Client: The site that interests me on the medium/long-chain acyl-CoA thioesterase YigI includes its lone tryptophan.

The target sequence: MTPAGLQQRIEASFARQGLMRVIEARVTEVAPGRCVIEAPFRKTLTQQHGFLHAGVLTMLADNACGYAALTLLPPEQEVLTAELKVNFLRPARGVLAIARAEVLKPGRTLTVARAEVWMRMEDGAETLCAAMQATLVPSLTQ

My starting antibody Fv: VH: QVQLVQSGAEVKKPGASVKVSCKAFGYTFIYHFIHWVRQAPGQGLEWVGWIDGKNGKTNYAQKFQGRVTMTRDTSISTAYMELSRLRSDDTAVYYCARNDFMGSGFGIWGQGTMVTVSS VL: DIQMTQSPSSVSASVGDRVTIACRASESIIDELNWYQQRPGKAPQLLIYAASRLLSGVPSRFSGSGSGTDFTLTINSLQPEDFATYYCQQHGSSPRTFGGGTKLEIK

Predicted structure:
Amino acid sequence: MTPAGLQQRIEASFARQGLMRVIEARVTEVAPGRCVIEAPFRKTLTQQHGFLHAGVLTMLADNACGYAALTLLPPEQEVLTAELKVNFLRPARGVLAIARAEVLKPGRTLTVARAEVWMRMEDGAETLCAAMQATLVPSLTQ
Amino acid sequence: QVQLVQSGAEVKKPGASVKVSCKAFGYTFIYHFIHWVRQAPGQGLEWVGWIDGKNGKTNYAQKFQGRVTMTRDTSISTAYMELSRLRSDDTAVYYCARNDFMGSGFGIWGQGTMVTVSS
Amino acid sequence: DIQMTQSPSSVSASVGDRVTIACRASESIIDELNWYQQRPGKAPQLLIYAASRLLSGVPSRFSGSGSGTDFTLTINSLQPEDFATYYCQQHGSSPRTFGGGTKLEIK
């Protein structure tokens, strides 16, 4: 699959996710075994102290891991998250959340991926706020 | 293949200006900042500033405020750095760089552009 | 501006040696520190981000540690290709600032 075809495949799948539209997320980089997803900070996505909710960081990281895995699967397959673990390292303060994922171990039955969620500040500085490892399993297209 | 390709070496006299280009390949230019870093011969690395590929917003190190102008042309995925009122101590290799795929370090660098300022 | 101080400015070592390079920030940067390797005539290459996270493809003999103001790059069992100049860089505050570099030379 060409790089343009891979990007189009991932973006088409991403566009079908209503939740990603709600948080205004977008895919910004796709390559074999890698995916980056961004979402702008918005006050409606915050927890009670004004940081981005842990759930927002988790869904960005999970999606990035899933699409990183999907880039390595045949066109007729989708991917499901079987399990994930996320650690929240710092309060999510900034203007943009950036989830960066890469496959650690591809496999016929299981793919292991990891992701990091960074918050970008208005001056361009970035802080690592969450780290995730996930296990993805292939499924047939619905 | 993600890469940054810079314009060729320049020789300038004091008081002149130089404009260095940095063309991006293999990624969506508007989603990333381009940073500029310089290195005088035999010296360390010095951050000059960044430009946002999407909206053209810039952030410059205070040392360069008033002398540096960064621009970009999204139609050709190219960033520019112009440095004016050149002095001999502006002699350096000028690099453009982008954040790596993972993290916030500069994982992707241009090949560098030597700018020599001499009378 | 956050000043980054590297030590030593140069070090001579033999293949197989263990080398430690220090980097100190003038104020806390938590773990927002990168390490770069630069070979003569080449652009710098990123080795480590977030103080201790190795980039994919970087040999495991490289490690980073530290938090707050004091950071260390360690190279275990030095190889011929490791003779280069090493720079730390903070990104916790604008402007981004680099250490002065540590030149690692063959003994």

Consultant: That is target W118, on a face made mostly of strands. I number each chain sequentially, without an antibody scheme. Every structure and binding verdict here comes from prediction, not measurement.

Client: Can I order heavy-chain M102K without worrying about losing binding?

Consultant: No, predicted binding drops sharply. This CDR-H3 methionine lies against target R100, E102 and E116, while the lysine variant cannot be placed reliably. Despite the two glutamates, the spot may prefer an uncharged side chain beside R100.

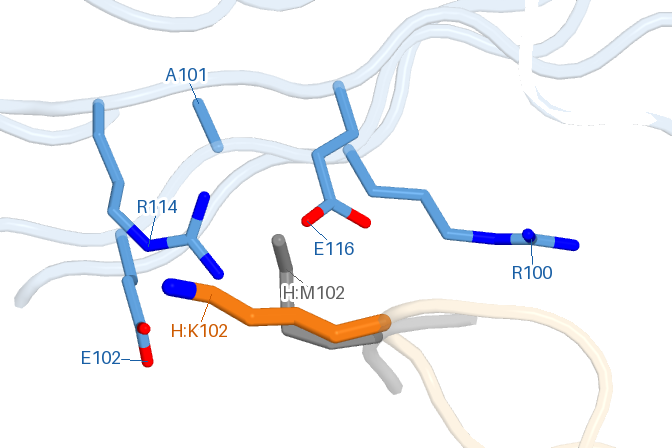
Heavy-chain M102K on the earlier pose, old side chain gray and new orange, with target R100, E102 and E116 in blue. Here and below, any dashes link polar atoms that lie close in one sampled model; the description keeps to bonds found in a majority of the models.

Client: Is light-chain G92R bad news for binding?

Consultant: No, it is predicted good news, and it joins the running best. The CDR-L3 glycine grazes target A125, and arginine also brushes T127. Such faint contacts don't explain the gain.

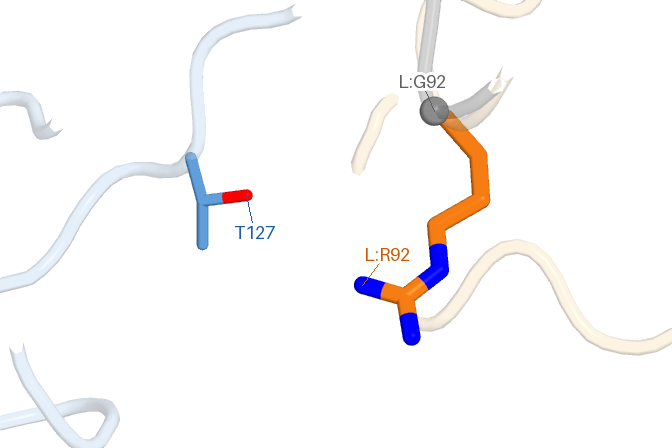
Light-chain G92R beside target T127.

Client: Does heavy-chain F33S improve affinity?

Consultant: No, computed affinity falls steeply. The CDR-H1 phenylalanine rests on target R120 and G124, and with serine no dependable complex emerges. Serine is probably too small to cover that surface.

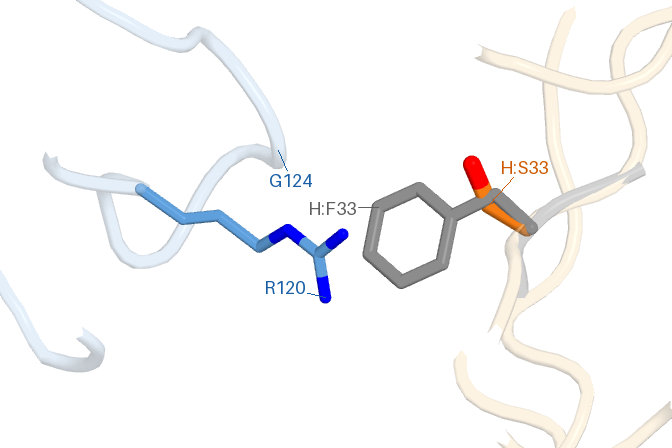
Heavy-chain F33S on the earlier pose, with target R120 and G124.

Client: Is light-chain E32Q a downgrade from the running best?

Consultant: No, it is modelled as a lateral move, so glutamate stays. This CDR-L1 residue trades a hydrogen bond with target T127 for one with the E126 backbone, while light-chain R96 gains one with the target G124 backbone. The exchanges may balance out.

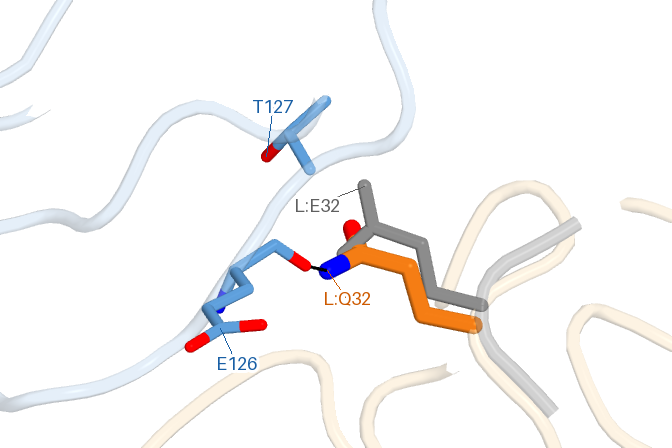
Light-chain E32Q with target E126 and T127.

Client: Would light-chain S56N tighten or loosen the grip?

Consultant: Neither, by prediction, so serine remains. Its hydrogen bond from CDR-L2 to target E102 becomes a glancing contact, and heavy-chain S104 comes off target E126. That bond appears dispensable.

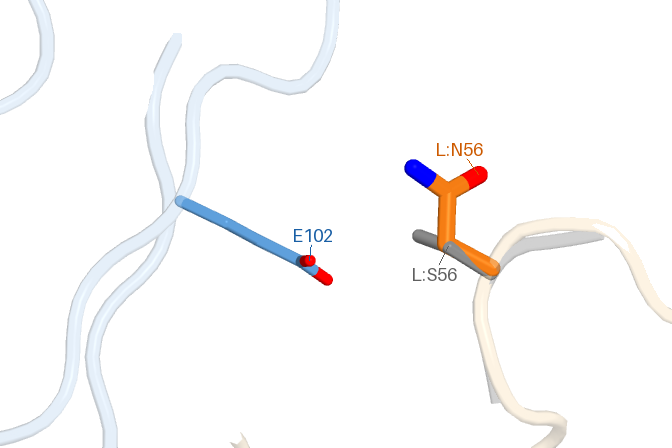
Light-chain S56N near target E102.

Client: Can I order heavy-chain R98H and keep binding?

Consultant: No, expect a large loss. At the base of CDR-H3, arginine forms a salt bridge with target E29; the histidine variant has no trustworthy binding position. Shorter and mostly neutral, histidine presumably cannot sustain that pairing.

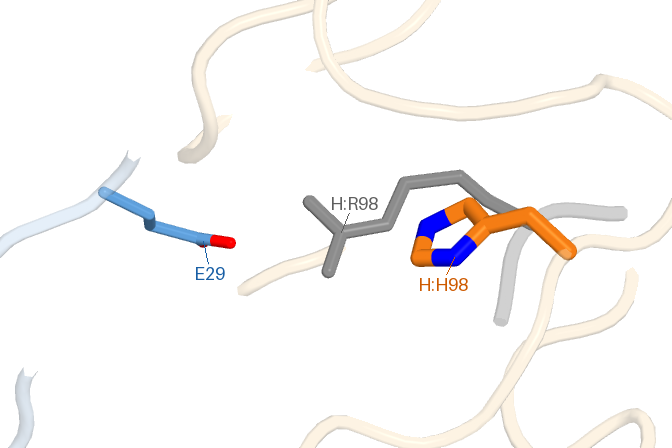
Heavy-chain R98H with target E29.

Client: Is heavy-chain N99D bad news?

Consultant: Yes, very bad news for predicted binding. This CDR-H3 asparagine only skims target R100, yet with aspartate the complex becomes uncertain. The contact doesn't account for that, though a new charge might disturb the loop or repel nearby target acids.

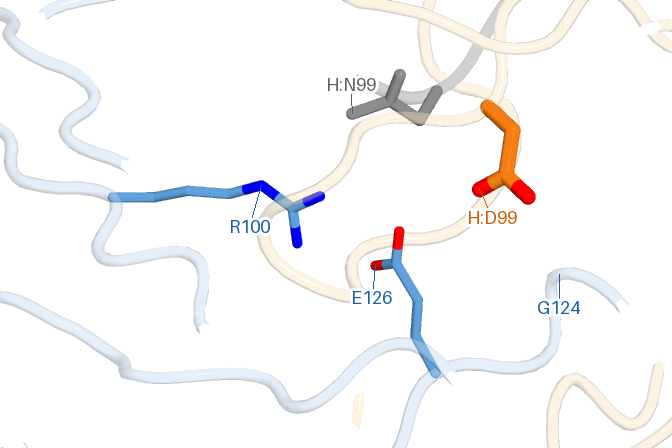
Heavy-chain N99D on the earlier pose, with target R100, G124 and E126.

Client: Does heavy-chain F101R raise affinity?

Consultant: No, predicted affinity is far lower. The CDR-H3 ring spreads across target E29, R34, C35 and V36, whereas arginine yields no convincing fit. A flexible, charged side chain seems a poor substitute for a flat, nonpolar one on these strands.

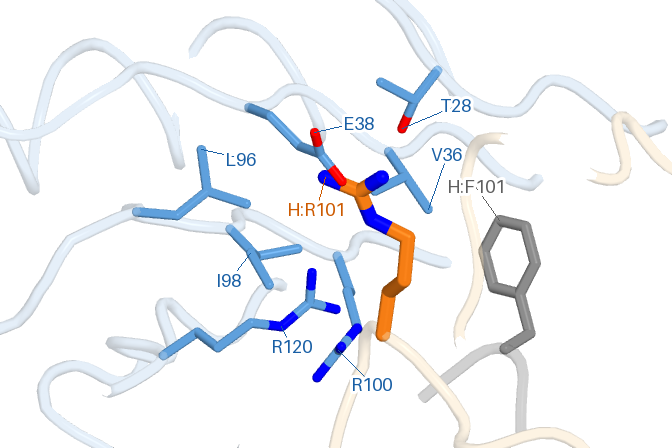
Heavy-chain F101R on the earlier pose, with target V36, E38, R100 and R120.

Client: Should I consider heavy-chain S104P a downgrade?

Consultant: No, it is a large predicted upgrade, and the running best takes it on. In CDR-H3, serine sits against target E126, while proline meets both E126 and W118. Proline's ring suits an aromatic face and may also steady the loop. The gain comes despite heavy-chain M102 leaving target E116, and despite lost hydrogen bonds from the heavy-chain G103 backbone to target R100 and from light-chain Y49 to target R114.

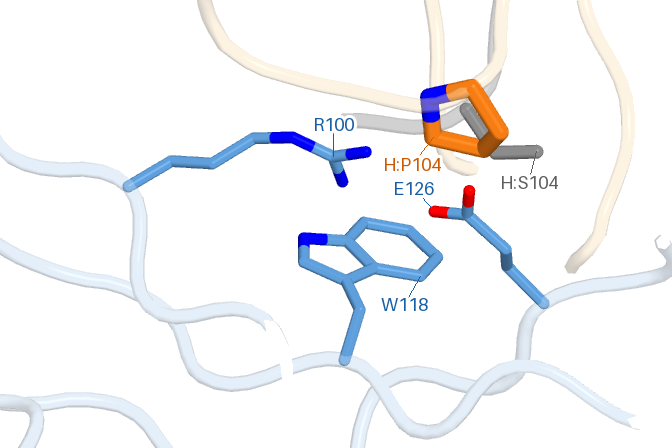
Heavy-chain S104P with target R100, W118 and E126.

Client: Would light-chain S93R tighten or loosen the hold?

Consultant: Neither is expected, and the swap is left out. Serine and arginine alike only brush target D123 and A125 from CDR-L3, so the added charge finds no salt bridge.

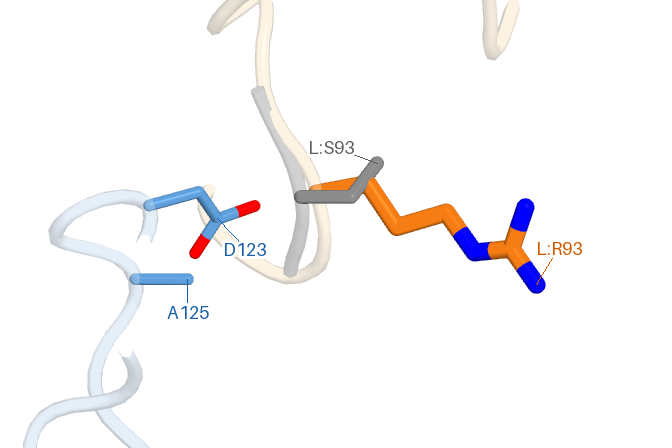
Light-chain S93R near target D123 and A125.

Client: Can I order heavy-chain Y31N without losing binding?

Consultant: Yes, predicted binding holds steady, though the running best keeps tyrosine. In CDR-H1 it hydrogen-bonds to target R26 and leans on R26 and T28. Asparagine keeps that bond and the T28 contact, and adds a bond to the T28 backbone, perhaps compensating for the missing ring.

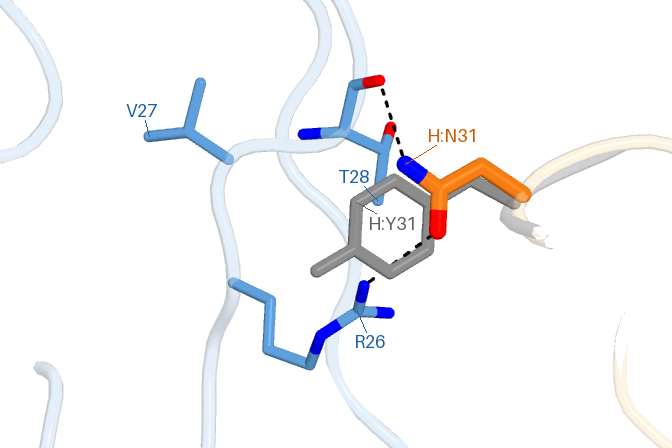
Heavy-chain Y31N with target R26, V27 and T28.

Client: Is light-chain S94K bad news for binding?

Consultant: No, the prediction is neither good nor bad, so serine stays. This CDR-L3 residue nestles against target D123 and bonds to it through its own backbone. Lysine hardly reaches D123, and the contacts don't show why that loss is tolerated.

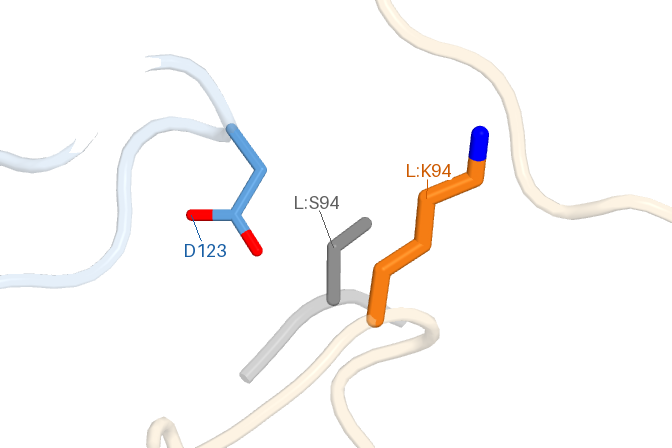
Light-chain S94K beside target D123.

Client: Does light-chain R96F improve affinity?

Consultant: Yes, computed affinity improves, making this the running best. The CDR-L3 arginine hydrogen-bonds to the backbone of target G124, while phenylalanine lies over G124 and A125. Those small residues probably leave a flat surface that a ring can cover without burying a charge.

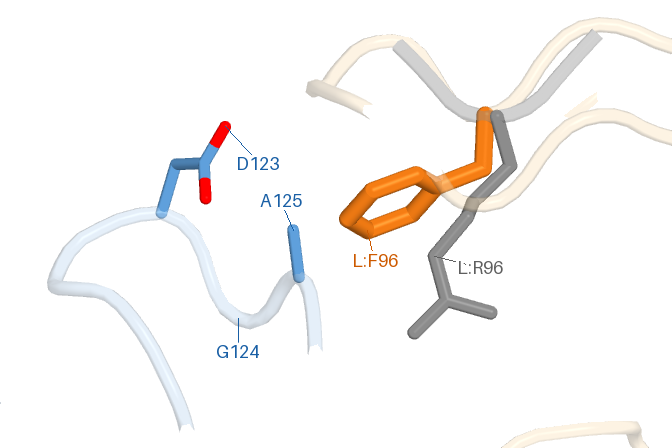
Light-chain R96F with target D123, G124 and A125.

Client: On this new background, is light-chain S93R a downgrade?

Consultant: No, it is again a lateral move in the model, and is not kept. Either side chain makes only faint contact with target D123 and A125. Heavy-chain N59 gains a hydrogen bond to the target D123 backbone, without evident benefit.

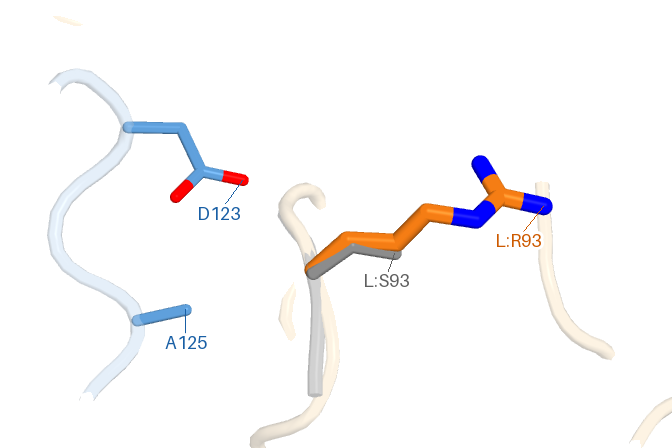
Light-chain S93R with target D123 and A125.

Client: Would heavy-chain P104N tighten or loosen the grip?

Consultant: Loosen it, the prediction says, so proline stays. Asparagine still meets target W118 and E126, and adds a hydrogen bond to the E126 backbone. Heavy-chain M102 regains target E116 and makes a backbone bond to W118, and light-chain Y49 bonds to target E116, but light-chain E32 loses its bond to target T127. I infer that proline's rigid, nonpolar ring is worth more than the extra polar contacts.

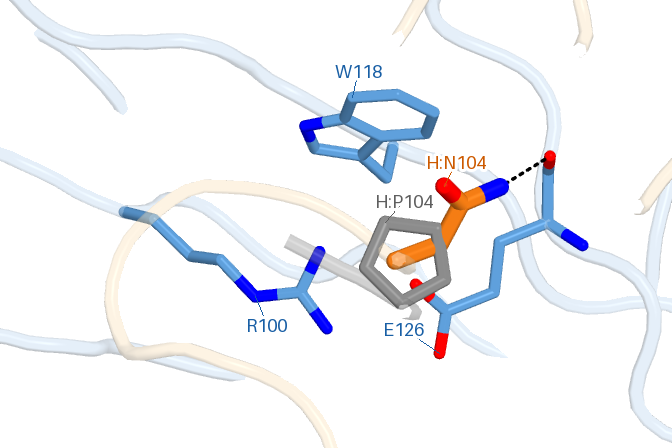
Heavy-chain P104N with target R100, W118 and E126.

Client: Can I order light-chain S56T without sacrificing binding?

Consultant: Yes, binding is expected to hold, and the running best is unchanged. The CDR-L2 serine skims target R34, and threonine skims R34 and E102. As with asparagine, this suggests a tolerant position at the rim.

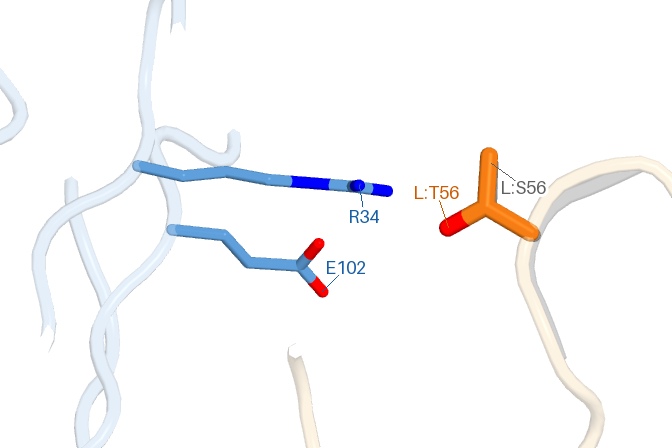
Light-chain S56T near target R34 and E102.

Client: Which design comes out best overall?

Consultant: The one carrying light-chain G92R, heavy-chain S104P and light-chain R96F. Its predicted binding is far better than the start's, and its interface is modelled with confidence.

Its sequence: VH: QVQLVQSGAEVKKPGASVKVSCKAFGYTFIYHFIHWVRQAPGQGLEWVGWIDGKNGKTNYAQKFQGRVTMTRDTSISTAYMELSRLRSDDTAVYYCARNDFMGPGFGIWGQGTMVTVSS VL: DIQMTQSPSSVSASVGDRVTIACRASESIIDELNWYQQRPGKAPQLLIYAASRLLSGVPSRFSGSGSGTDFTLTINSLQPEDFATYYCQQHRSSPFTFGGGTKLEIK

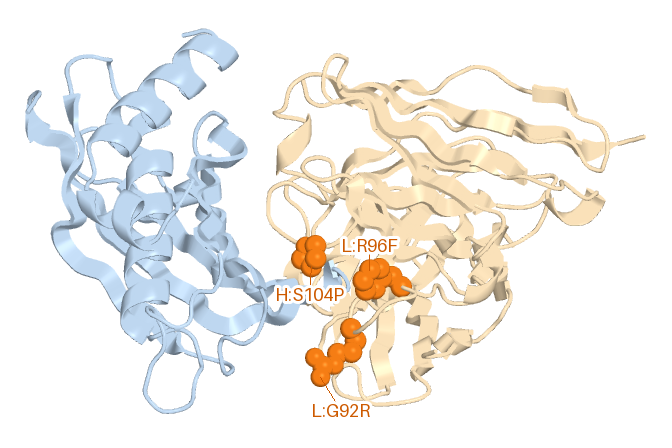
The whole final complex, target pale blue and binder pale orange, with side chains that differ from the start as orange spheres.

Client: What does this target want from a binder?

Consultant: The predictions favor a close-fitting CDR-H3. On the heavy chain, that means R98 pairing with target E29, an aromatic F101 over target R34 to V36, an uncharged M102 along target R100 and E102, and P104 against target W118, where both serine and asparagine fare worse.

They also favor aromatic rings around the target's R120 to A125 stretch, with heavy-chain F33 on target R120 and light-chain F96 on target G124 and A125. Arginine is preferred to glycine at light-chain 92, for unclear reasons. Heavy-chain W50 and K57 engage target D123 and E122 respectively, though no swap tests them.

Heavy-chain 31 and light-chain 32, 56, 93 and 94 tolerate the swaps tried but gain nothing from them. The predictions argue against shrinking heavy-chain F33, giving up the heavy-chain R98 salt bridge, putting an acid at heavy-chain 99, or placing a positive charge at heavy-chain 101 or 102. Where a ring fits this surface, as at heavy-chain 104 and light-chain 96, they favor it over an extra hydrogen bond.